# Nanobody design against the KEOPS complex Pcc1-like subunit

The target was the Pcc1-like subunit of the KEOPS complex from Euryarchaeota.

Target sequence: MIKMDRKIKLKIYTPNKDIVYKALKMEIDSAPYKKTSTIFENNEDFLYLQISSKDLSALRGTFNSYMNWLKVIMENLDE

Starting nanobody, numbered sequentially along the chain: QVQLVESGGGLVQAGGSLKVSCAASGRTFSTYVMAWFRQAPGKEREFVSGINSGGSTDYADSVKGRFTISRDNTKNTVSLQMDSLKPEDTAVYYCAALEGGSSVEKRDYIYDYWGQGTQVTVSS

Here is the predicted structure of the unmutated complex.
């Protein structure tokens, strides 16, 4: 059975798009995930995040890490 | 949950014209950004043209002035009129739809739904 990459694709809509992009991009670029690949892009309407892996556990772990960082970033903006 | 079906591909001589169409299923066609991509043998898939829900259009430089995208929200179709065709336009043409965006996107991985493609062959 041929393993195919599994992907999580997210569109993130936020009024603080540029700030969230810069902060989360720094965390993503510094993350040493060996079994996943990440696309993280900014456009006019939303932030686009795609995480890909042949390893489901790695995919889940990377996704959870990014969501935890996103939570921290959003909490710092609520002040 | 959205299906896109292309039609209208075929063989045409250089300098000729062809119209490809894409029929969409689903209730929210009028809100999608629609685009055409193409892929020639041995090449990466590339953006051709797109049209947003409001009718604003964009084109790859290689097709500007020759191709015209239009949409009909009552028939749930998007069409690409291709004039002054060249052999380098030979490719499989794919219809794509983006949910939740307002601007035409040239990066193929952003698009949510894809058709199976229709072959366009331009002979010299």
């Amino acid at each position: 059975m041929i393993k195919m990459d599994r992907k999580i694709k997210l569109k993130i809509y936020t009024p603080n798009k540029d700030i969230v992009y810069k902060a989360l991009k720094m965390e993503i670029d510094s993350a040493p995930y060996k079994k996943t690949s990440t696309i993280f892009e900014n456009n006019e309407d939303f932030l686009y995040l795609q995480i890909s892996s042949k390893d489901l556990s790695a995919l889940r772990g990377t996704f959870n890490s990014y969501m935890n960082w996103l939570k921290v970033i959003m909490e710092n903006l609520d002040e | 949950q959205v299906q896109l079906v292309e039609s209208g591909g075929g063989l045409v001589q250089a300098g000729g014209s062809l119209k490809v169409s894409c029929a969409a299923s689903g209730r929210t066609f009028s809100t999608y950004v629609m685009a055409w991509f193409r892929q020639a043998p041995g090449k990466e898939r590339e953006f051709v043209s797109g049209i947003n829900s409001g009718g604003s259009t964009d084109y790859a430089d290689s097709v500007k002035g020759r191709f015209t995208i239009s949409r009909d929200n009552t028939k749930n179709t998007v069409s690409l009129q291709m004039d002054s065709l060249k052999p380098e336009d030979t490719a499989v043409y794919y219809c794509a739809a983006l949910e939740g965006g307002s601007s035409v996107e040239k990066r193929d991985y952003i698009y949510d739904y894809w058709g199976q493609g229709t072959q366009v062959t331009v002979s010299s």

All structures and binding outcomes here were computed, and none was checked by experiment.

## Round 1: Gly100Ser/Asp112Ser

Gly100Ser/Asp112Ser, in the nanobody's CDR3 loop, ranked lower than the starting design and was dropped. The edits replaced a flexible glycine and removed a negative charge, but neither design had a reliable binding pose to explain the result.

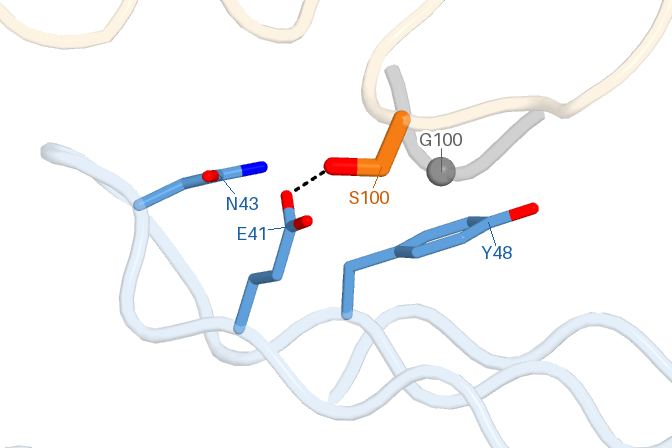
Gly100Ser, with the old binder overlaid on the new pose, the old residue in gray, the new in orange, and target Glu41, Asn43 and Tyr48 in blue. Only one of the repeated predictions is pictured each time, with dashes for its possible hydrogen bonds; the text goes by what most predictions agree on, which may be fewer bonds.

## Round 2: Leu98Ser

Leu98Ser made a poorer predicted binder and was set aside. A hydrophobic side chain became small and polar, though with both poses uncertain, no lost contact could be identified.

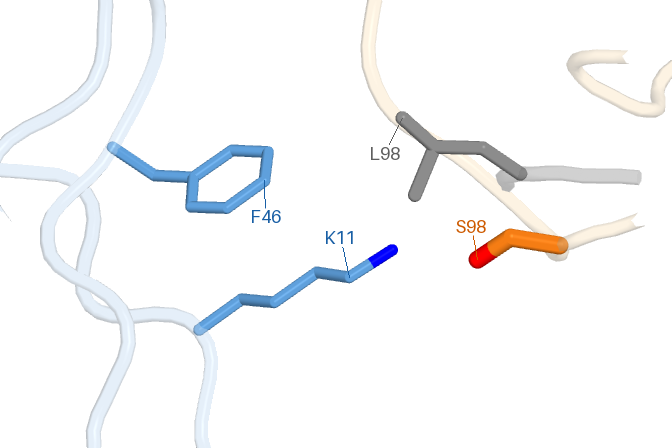
Leu98Ser with target Lys11 and Phe46.

## Round 3: Asp112Gly

Asp112Gly was expected to reduce affinity, so the aspartate stayed. Losing its charge or loosening the backbone might have mattered, but the models were too uncertain to tell.

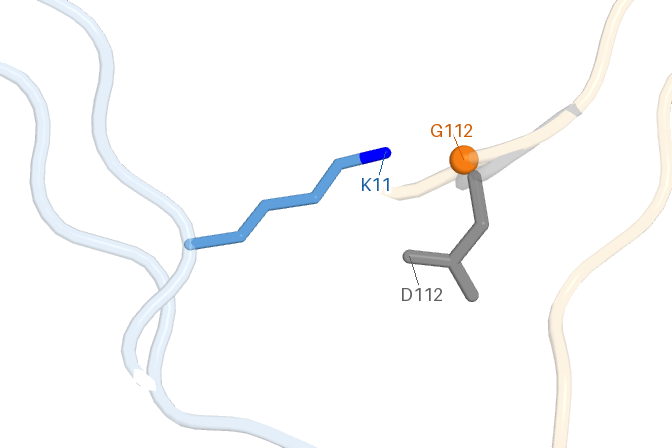
Asp112Gly and target Lys11, with the old binder overlaid on the new pose.

## Round 4: Gly101Leu

With Gly101Leu the nanobody ranked lower, leaving the starting design as the running best. Leucine added bulk to a glycine-rich stretch, although again no dependable pose showed the consequence.

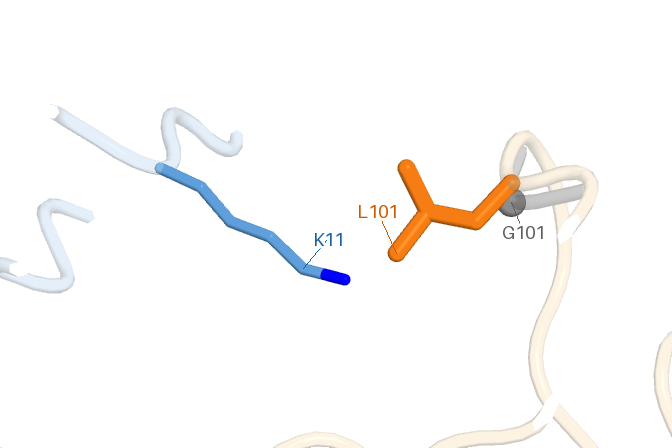
Gly101Leu and target Lys11, with the old binder superimposed on the new pose.

## Round 5: Glu99Gln/Ser102Thr

Glu99Gln/Ser102Thr ranked about level with the starting design and was not kept. This variant did settle into a defined pose. Gln99 made a backbone hydrogen bond to target Lys11, while Thr102 rested against target Asp45 and bonded to it through backbone and side chain. Why these contacts brought no gain was unclear.

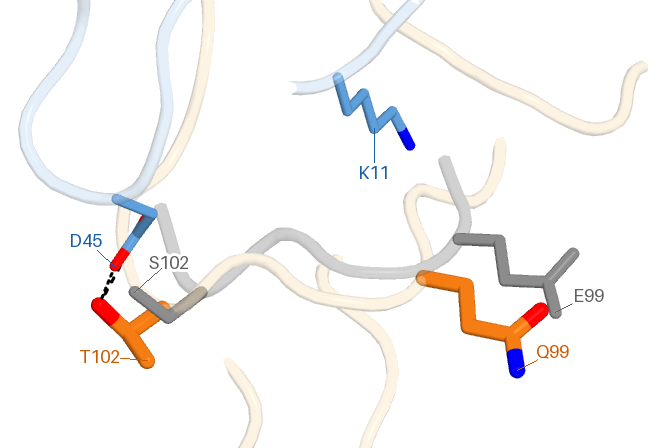
Glu99Gln/Ser102Thr with target Lys11 and Asp45.

## Round 6: Ile110Tyr

Ile110Tyr was expected to enhance affinity and became the running best. Where the isoleucine design could not be placed reliably, Tyr110 lay against target Phe46 and Tyr48, hydrogen-bonded to target Glu41 and made a backbone hydrogen bond to target Lys11. Tyrosine probably suited this patch because it offered both a ring for the aromatic residues and a hydroxyl for the neighboring acid.

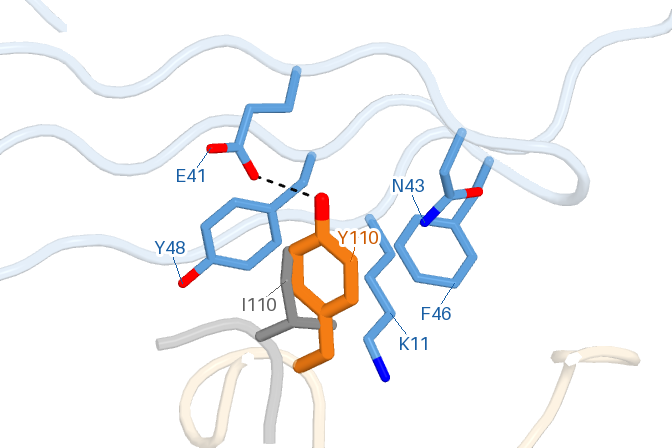
Ile110Tyr with target Lys11, Glu41, Asn43, Phe46 and Tyr48.

## Round 7: Tyr109Leu

Tyr109Leu left predicted affinity about unchanged and was not adopted. Leucine preserved the packing against target Tyr48 but gave up the tyrosine's packing and hydrogen bond with target Glu41, against which binder Arg107 also stopped packing. Meanwhile, binder Glu99 moved its backbone hydrogen bond from target Tyr13 to Lys11, and binder Glu105 settled against target Asn43. Either these shifts compensated, or the bond from position 109 contributed little.

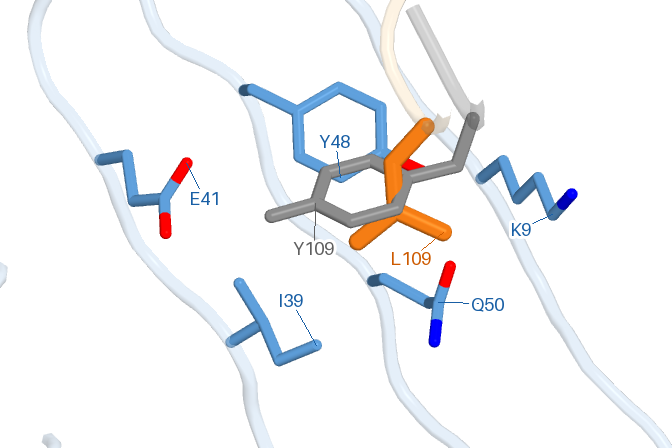
Tyr109Leu with target Ile39, Glu41 and Tyr48.

## Round 8: Tyr110Phe

Tyr110Phe ranked lower than the running best, and tyrosine was retained. Phenylalanine kept the backbone bond to target Lys11 and the packing with Phe46 and Tyr48, and also reached Asn43, but it could not hydrogen-bond to Glu41. New hydrogen bonds from binder Ser102 to target Glu44 and from binder Glu105 to target Asn43 did not make up the difference. Since the edit removed only a hydroxyl, that group's bond was the likely loss that mattered.

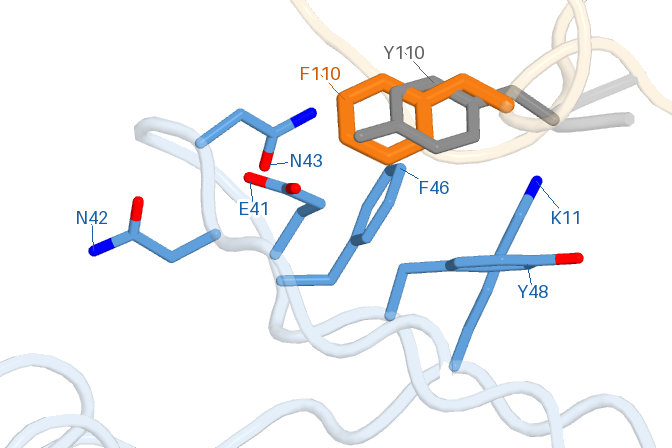
Tyr110Phe with target Lys11, Glu41, Asn43, Phe46 and Tyr48.

## Round 9: Glu105Lys/Tyr110Pro

Glu105Lys/Tyr110Pro gave a far poorer predicted binder and was discarded. No credible pose remained. Glu105 had only grazed target Asn43, whereas Tyr110 had been closely engaged. Proline, lacking an aromatic ring, a hydroxyl and a backbone NH, was the likelier cause, but the charge reversal at 105 was not tested alone.

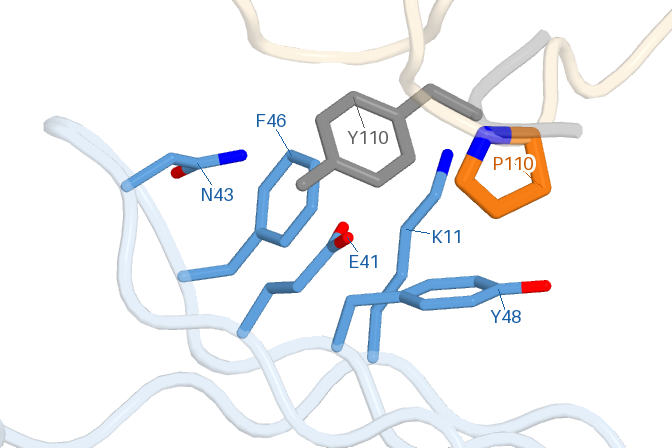
Tyr110Pro overlaid on the earlier design's pose, with target Lys11, Glu41, Phe46 and Tyr48.

## Round 10: Ser103Arg/Arg107Lys

Ser103Arg/Arg107Lys ranked higher, and both edits joined Tyr110 in the running best. Ser103 had hydrogen-bonded to target Glu44; the longer, positively charged arginine lay against that residue and formed a salt bridge. Lys107 maintained its predecessor's packing and salt bridge with target Glu41, and binder Glu105 gained a hydrogen bond to target Asn43. The new charge pair on the target's acidic loop was a plausible source of the gain, although neither edit was isolated.

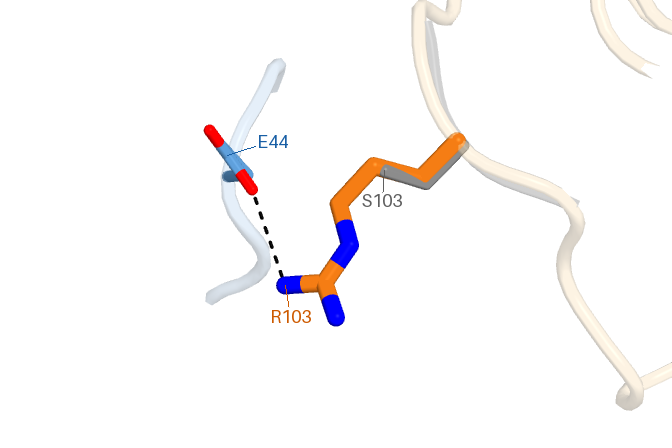
Ser103Arg with target Glu44.

## Round 11: Gly101Pro/Tyr110Phe

Gly101Pro/Tyr110Phe was expected to reduce affinity sharply and was rejected. The variant could not be placed with confidence. Phenylalanine had already proved costly in round 8, and a rigid proline in place of Gly101, which had only brushed target Asp45, may have compounded that by distorting the loop.

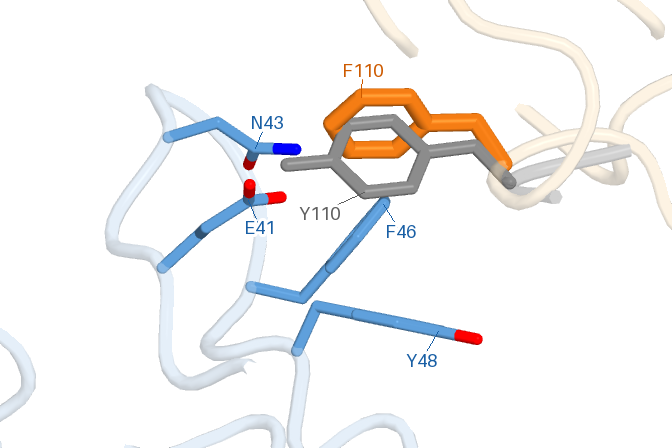
Tyr110Phe superimposed on the earlier design's pose, with target Glu41, Asn43, Phe46 and Tyr48.

## Round 12: Glu99Thr/Asp112Ala

Glu99Thr/Asp112Ala ranked far lower and was not carried forward. Glu99 had made only glancing contact with target Lys11 and Tyr13, but Asp112 had formed a salt bridge with Lys11 that alanine could not supply. The pose became unreliable. A role for that bridge would also fit rounds 1 and 3, though threonine may have shared the blame.

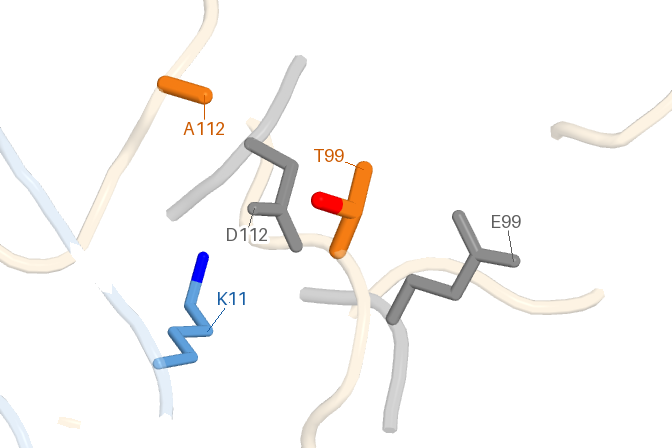
Glu99Thr/Asp112Ala with target Lys11.

## Round 13: Gly100Tyr

Gly100Tyr produced a poorer predicted binder, so glycine stayed. Gly100 had sat lightly against target Tyr13, Asp45 and Phe46. The new ring packed against Tyr13, but binder Lys107 lost its packing with target Glu41. Accommodating the bulk may have shifted the loop at the expense of contacts farther along.

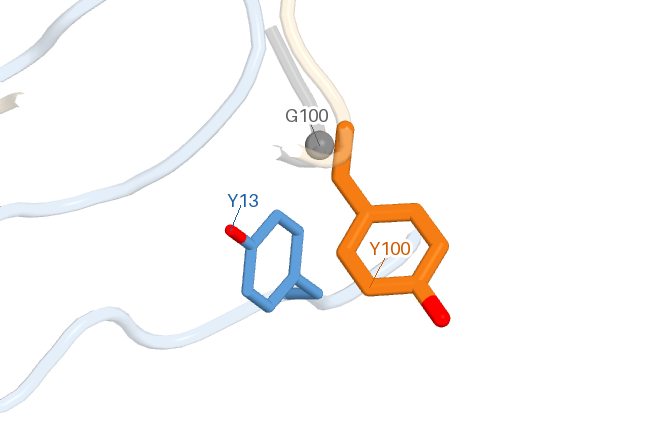
Gly100Tyr with target Tyr13.

## Round 14: Gly101Ala

Gly101Ala made no clear difference to the ranking and was not kept. Like glycine, alanine only skimmed target Asp45, adding a faint contact with Phe46, while binder Glu105 lost its hydrogen bond to target Asn43. There appeared to be room for a methyl group, but little for it to do.

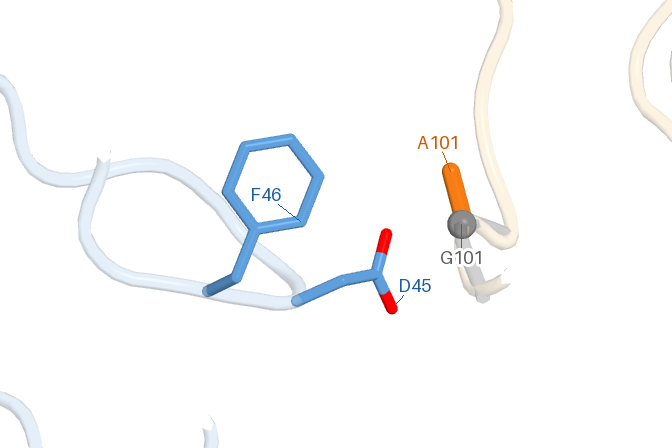
Gly101Ala with target Asp45 and Phe46.

## Round 15: Tyr110Leu

Tyr110Leu was expected to reduce affinity greatly and was dropped. Leucine retained the backbone bond to target Lys11 and still met Phe46 and Tyr48, but lost the hydrogen bond to Glu41. Binder Lys107 also ceased packing against Glu41, and relief of a like-charge approach between binder Glu105 and target Asp45 did not compensate. The steeper fall than with phenylalanine suggested that the ring mattered as well as the hydroxyl, although the two edits were made on different backgrounds.

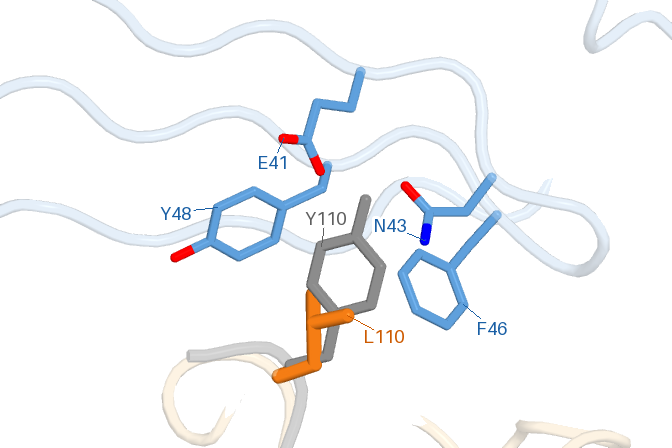
Tyr110Leu with target Glu41, Asn43, Phe46 and Tyr48.

## Round 16: Gly101Tyr/Tyr109Val

Gly101Tyr/Tyr109Val ranked far below the running best and was discarded. It had no trustworthy pose. Valine may have been too short to replace Tyr109 against target Ile39, Glu41 and Tyr48, or tyrosine too large for Gly101's place beside target Asp45. Crowding at 101 would agree with the earlier leucine and alanine results there, but the effects could not be separated.

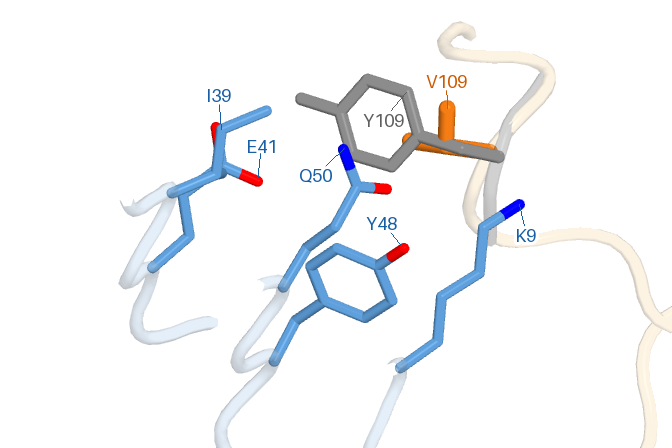
Tyr109Val overlaid on the earlier design's pose, with target Ile39, Glu41 and Tyr48.

## Round 17: Glu105Tyr

Glu105Tyr yielded a better predicted binder and became the running best. Glutamate had hydrogen-bonded to target Asn43 while holding a negative charge close to target Asp45. Tyrosine kept a bond to Asn43, packed against both residues, and hydrogen-bonded to the side chain and backbone of Asp45. Binder Arg103 also gained a backbone hydrogen bond to Asp45, and binder Tyr110 came to rest against Asn43. The benefit probably came from exchanging a repulsive charge for a neutral ring that could both pack and bond.

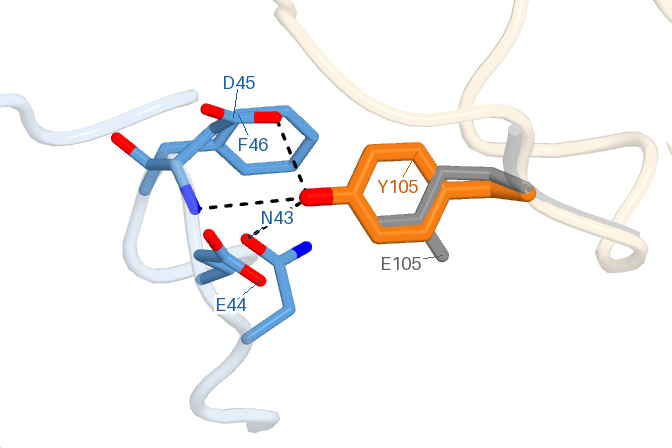
Glu105Tyr with target Asn43, Glu44, Asp45 and Phe46.

## Round 18: Tyr105Phe/Tyr110Ser

Predicted affinity fell steeply with Tyr105Phe/Tyr110Ser, and both tyrosines were retained. Position 105 lost the hydroxyl suited to target Asn43 and Asp45, while position 110 lost the ring that had covered target Phe46 and Tyr48. No reliable pose survived, and either loss could have contributed.

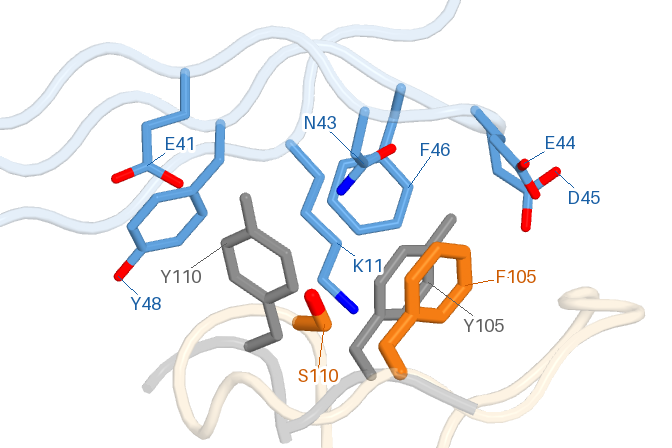
Tyr105Phe/Tyr110Ser with target Glu41, Asn43, Asp45, Phe46 and Tyr48.

## Round 19: Leu98Gln/Gly100Leu

Leu98Gln/Gly100Leu ranked much lower and was rejected. Leu98 had packed against target Phe46, whereas the polar glutamine scarcely reached Phe46 or Lys11. Leu100 leaned on target Tyr13 but lost the backbone hydrogen bond that glycine had made to it. Both edits may have hurt, as a polar residue at 98 and a bulky one at 100 had each ranked lower alone.

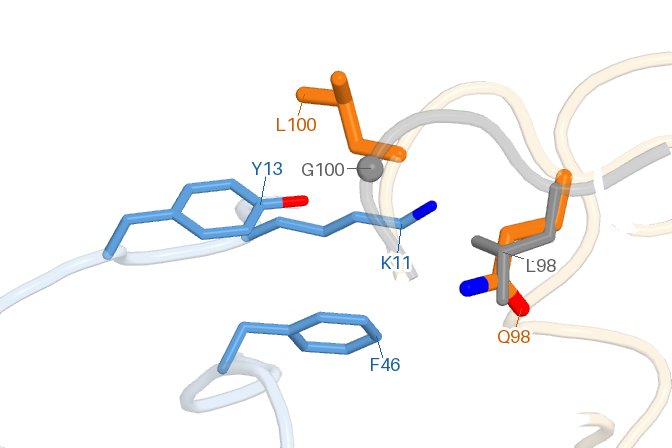
Leu98Gln/Gly100Leu with target Lys11, Tyr13 and Phe46.

## The final design: Ser103Arg/Glu105Tyr/Arg107Lys/Ile110Tyr

The best design overall came from round 17 and included the edits kept in rounds 6 and 10. It ranked far higher than the starting nanobody, and its interface was predicted with moderate confidence.

Final sequence: QVQLVESGGGLVQAGGSLKVSCAASGRTFSTYVMAWFRQAPGKEREFVSGINSGGSTDYADSVKGRFTISRDNTKNTVSLQMDSLKPEDTAVYYCAALEGGSRVYKKDYYYDYWGQGTQVTVSS

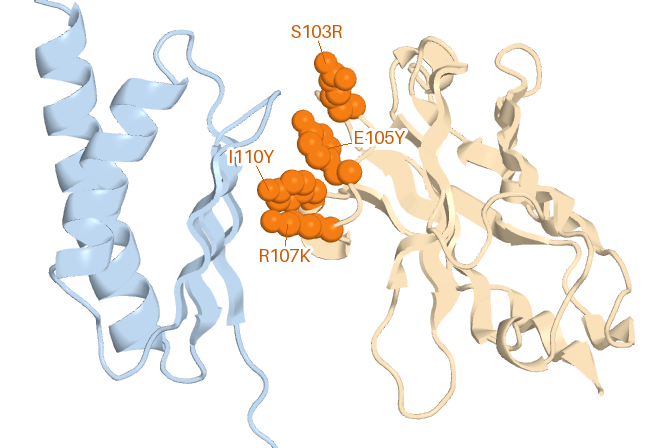
The final complex, with the target in pale blue, the binder in pale orange and side chains that differ from the start as orange spheres.

## What this target wants from a binder

The predictions favored a CDR3 that covered the target's Phe46 and Tyr48 while supplying partners for the nearby acids. The best-supported preference was tyrosine at binder position 110, with its ring on that aromatic patch, its hydroxyl at target Glu41 and its backbone bonded to target Lys11. Hydrophobic binder Leu98 added packing against Phe46, and binder Tyr109 lay across target Ile39, Glu41 and Tyr48, although leucine at 109 ranked similarly.

Along the target's loop from Asn43 to Asp45, the models preferred tyrosine to glutamate at binder position 105, with the small, polar Ser102 also bonding to Asp45. Charges were complementary in the favored design: binder Arg103 met target Glu44, binder Lys107 met target Glu41, and binder Asp112 met target Lys11. Glycine was favored at binder position 100, where its backbone bonded to target Tyr13, and either glycine or alanine fitted at 101.

The predictions argued against removing the ring or hydroxyl at 110, making 98 polar, giving up the acid at 112, adding bulk at 100 or 101, and leaving a negative charge beside target Asp45. Prolines at 101 and 110 also looked risky, though each was tried only alongside another edit.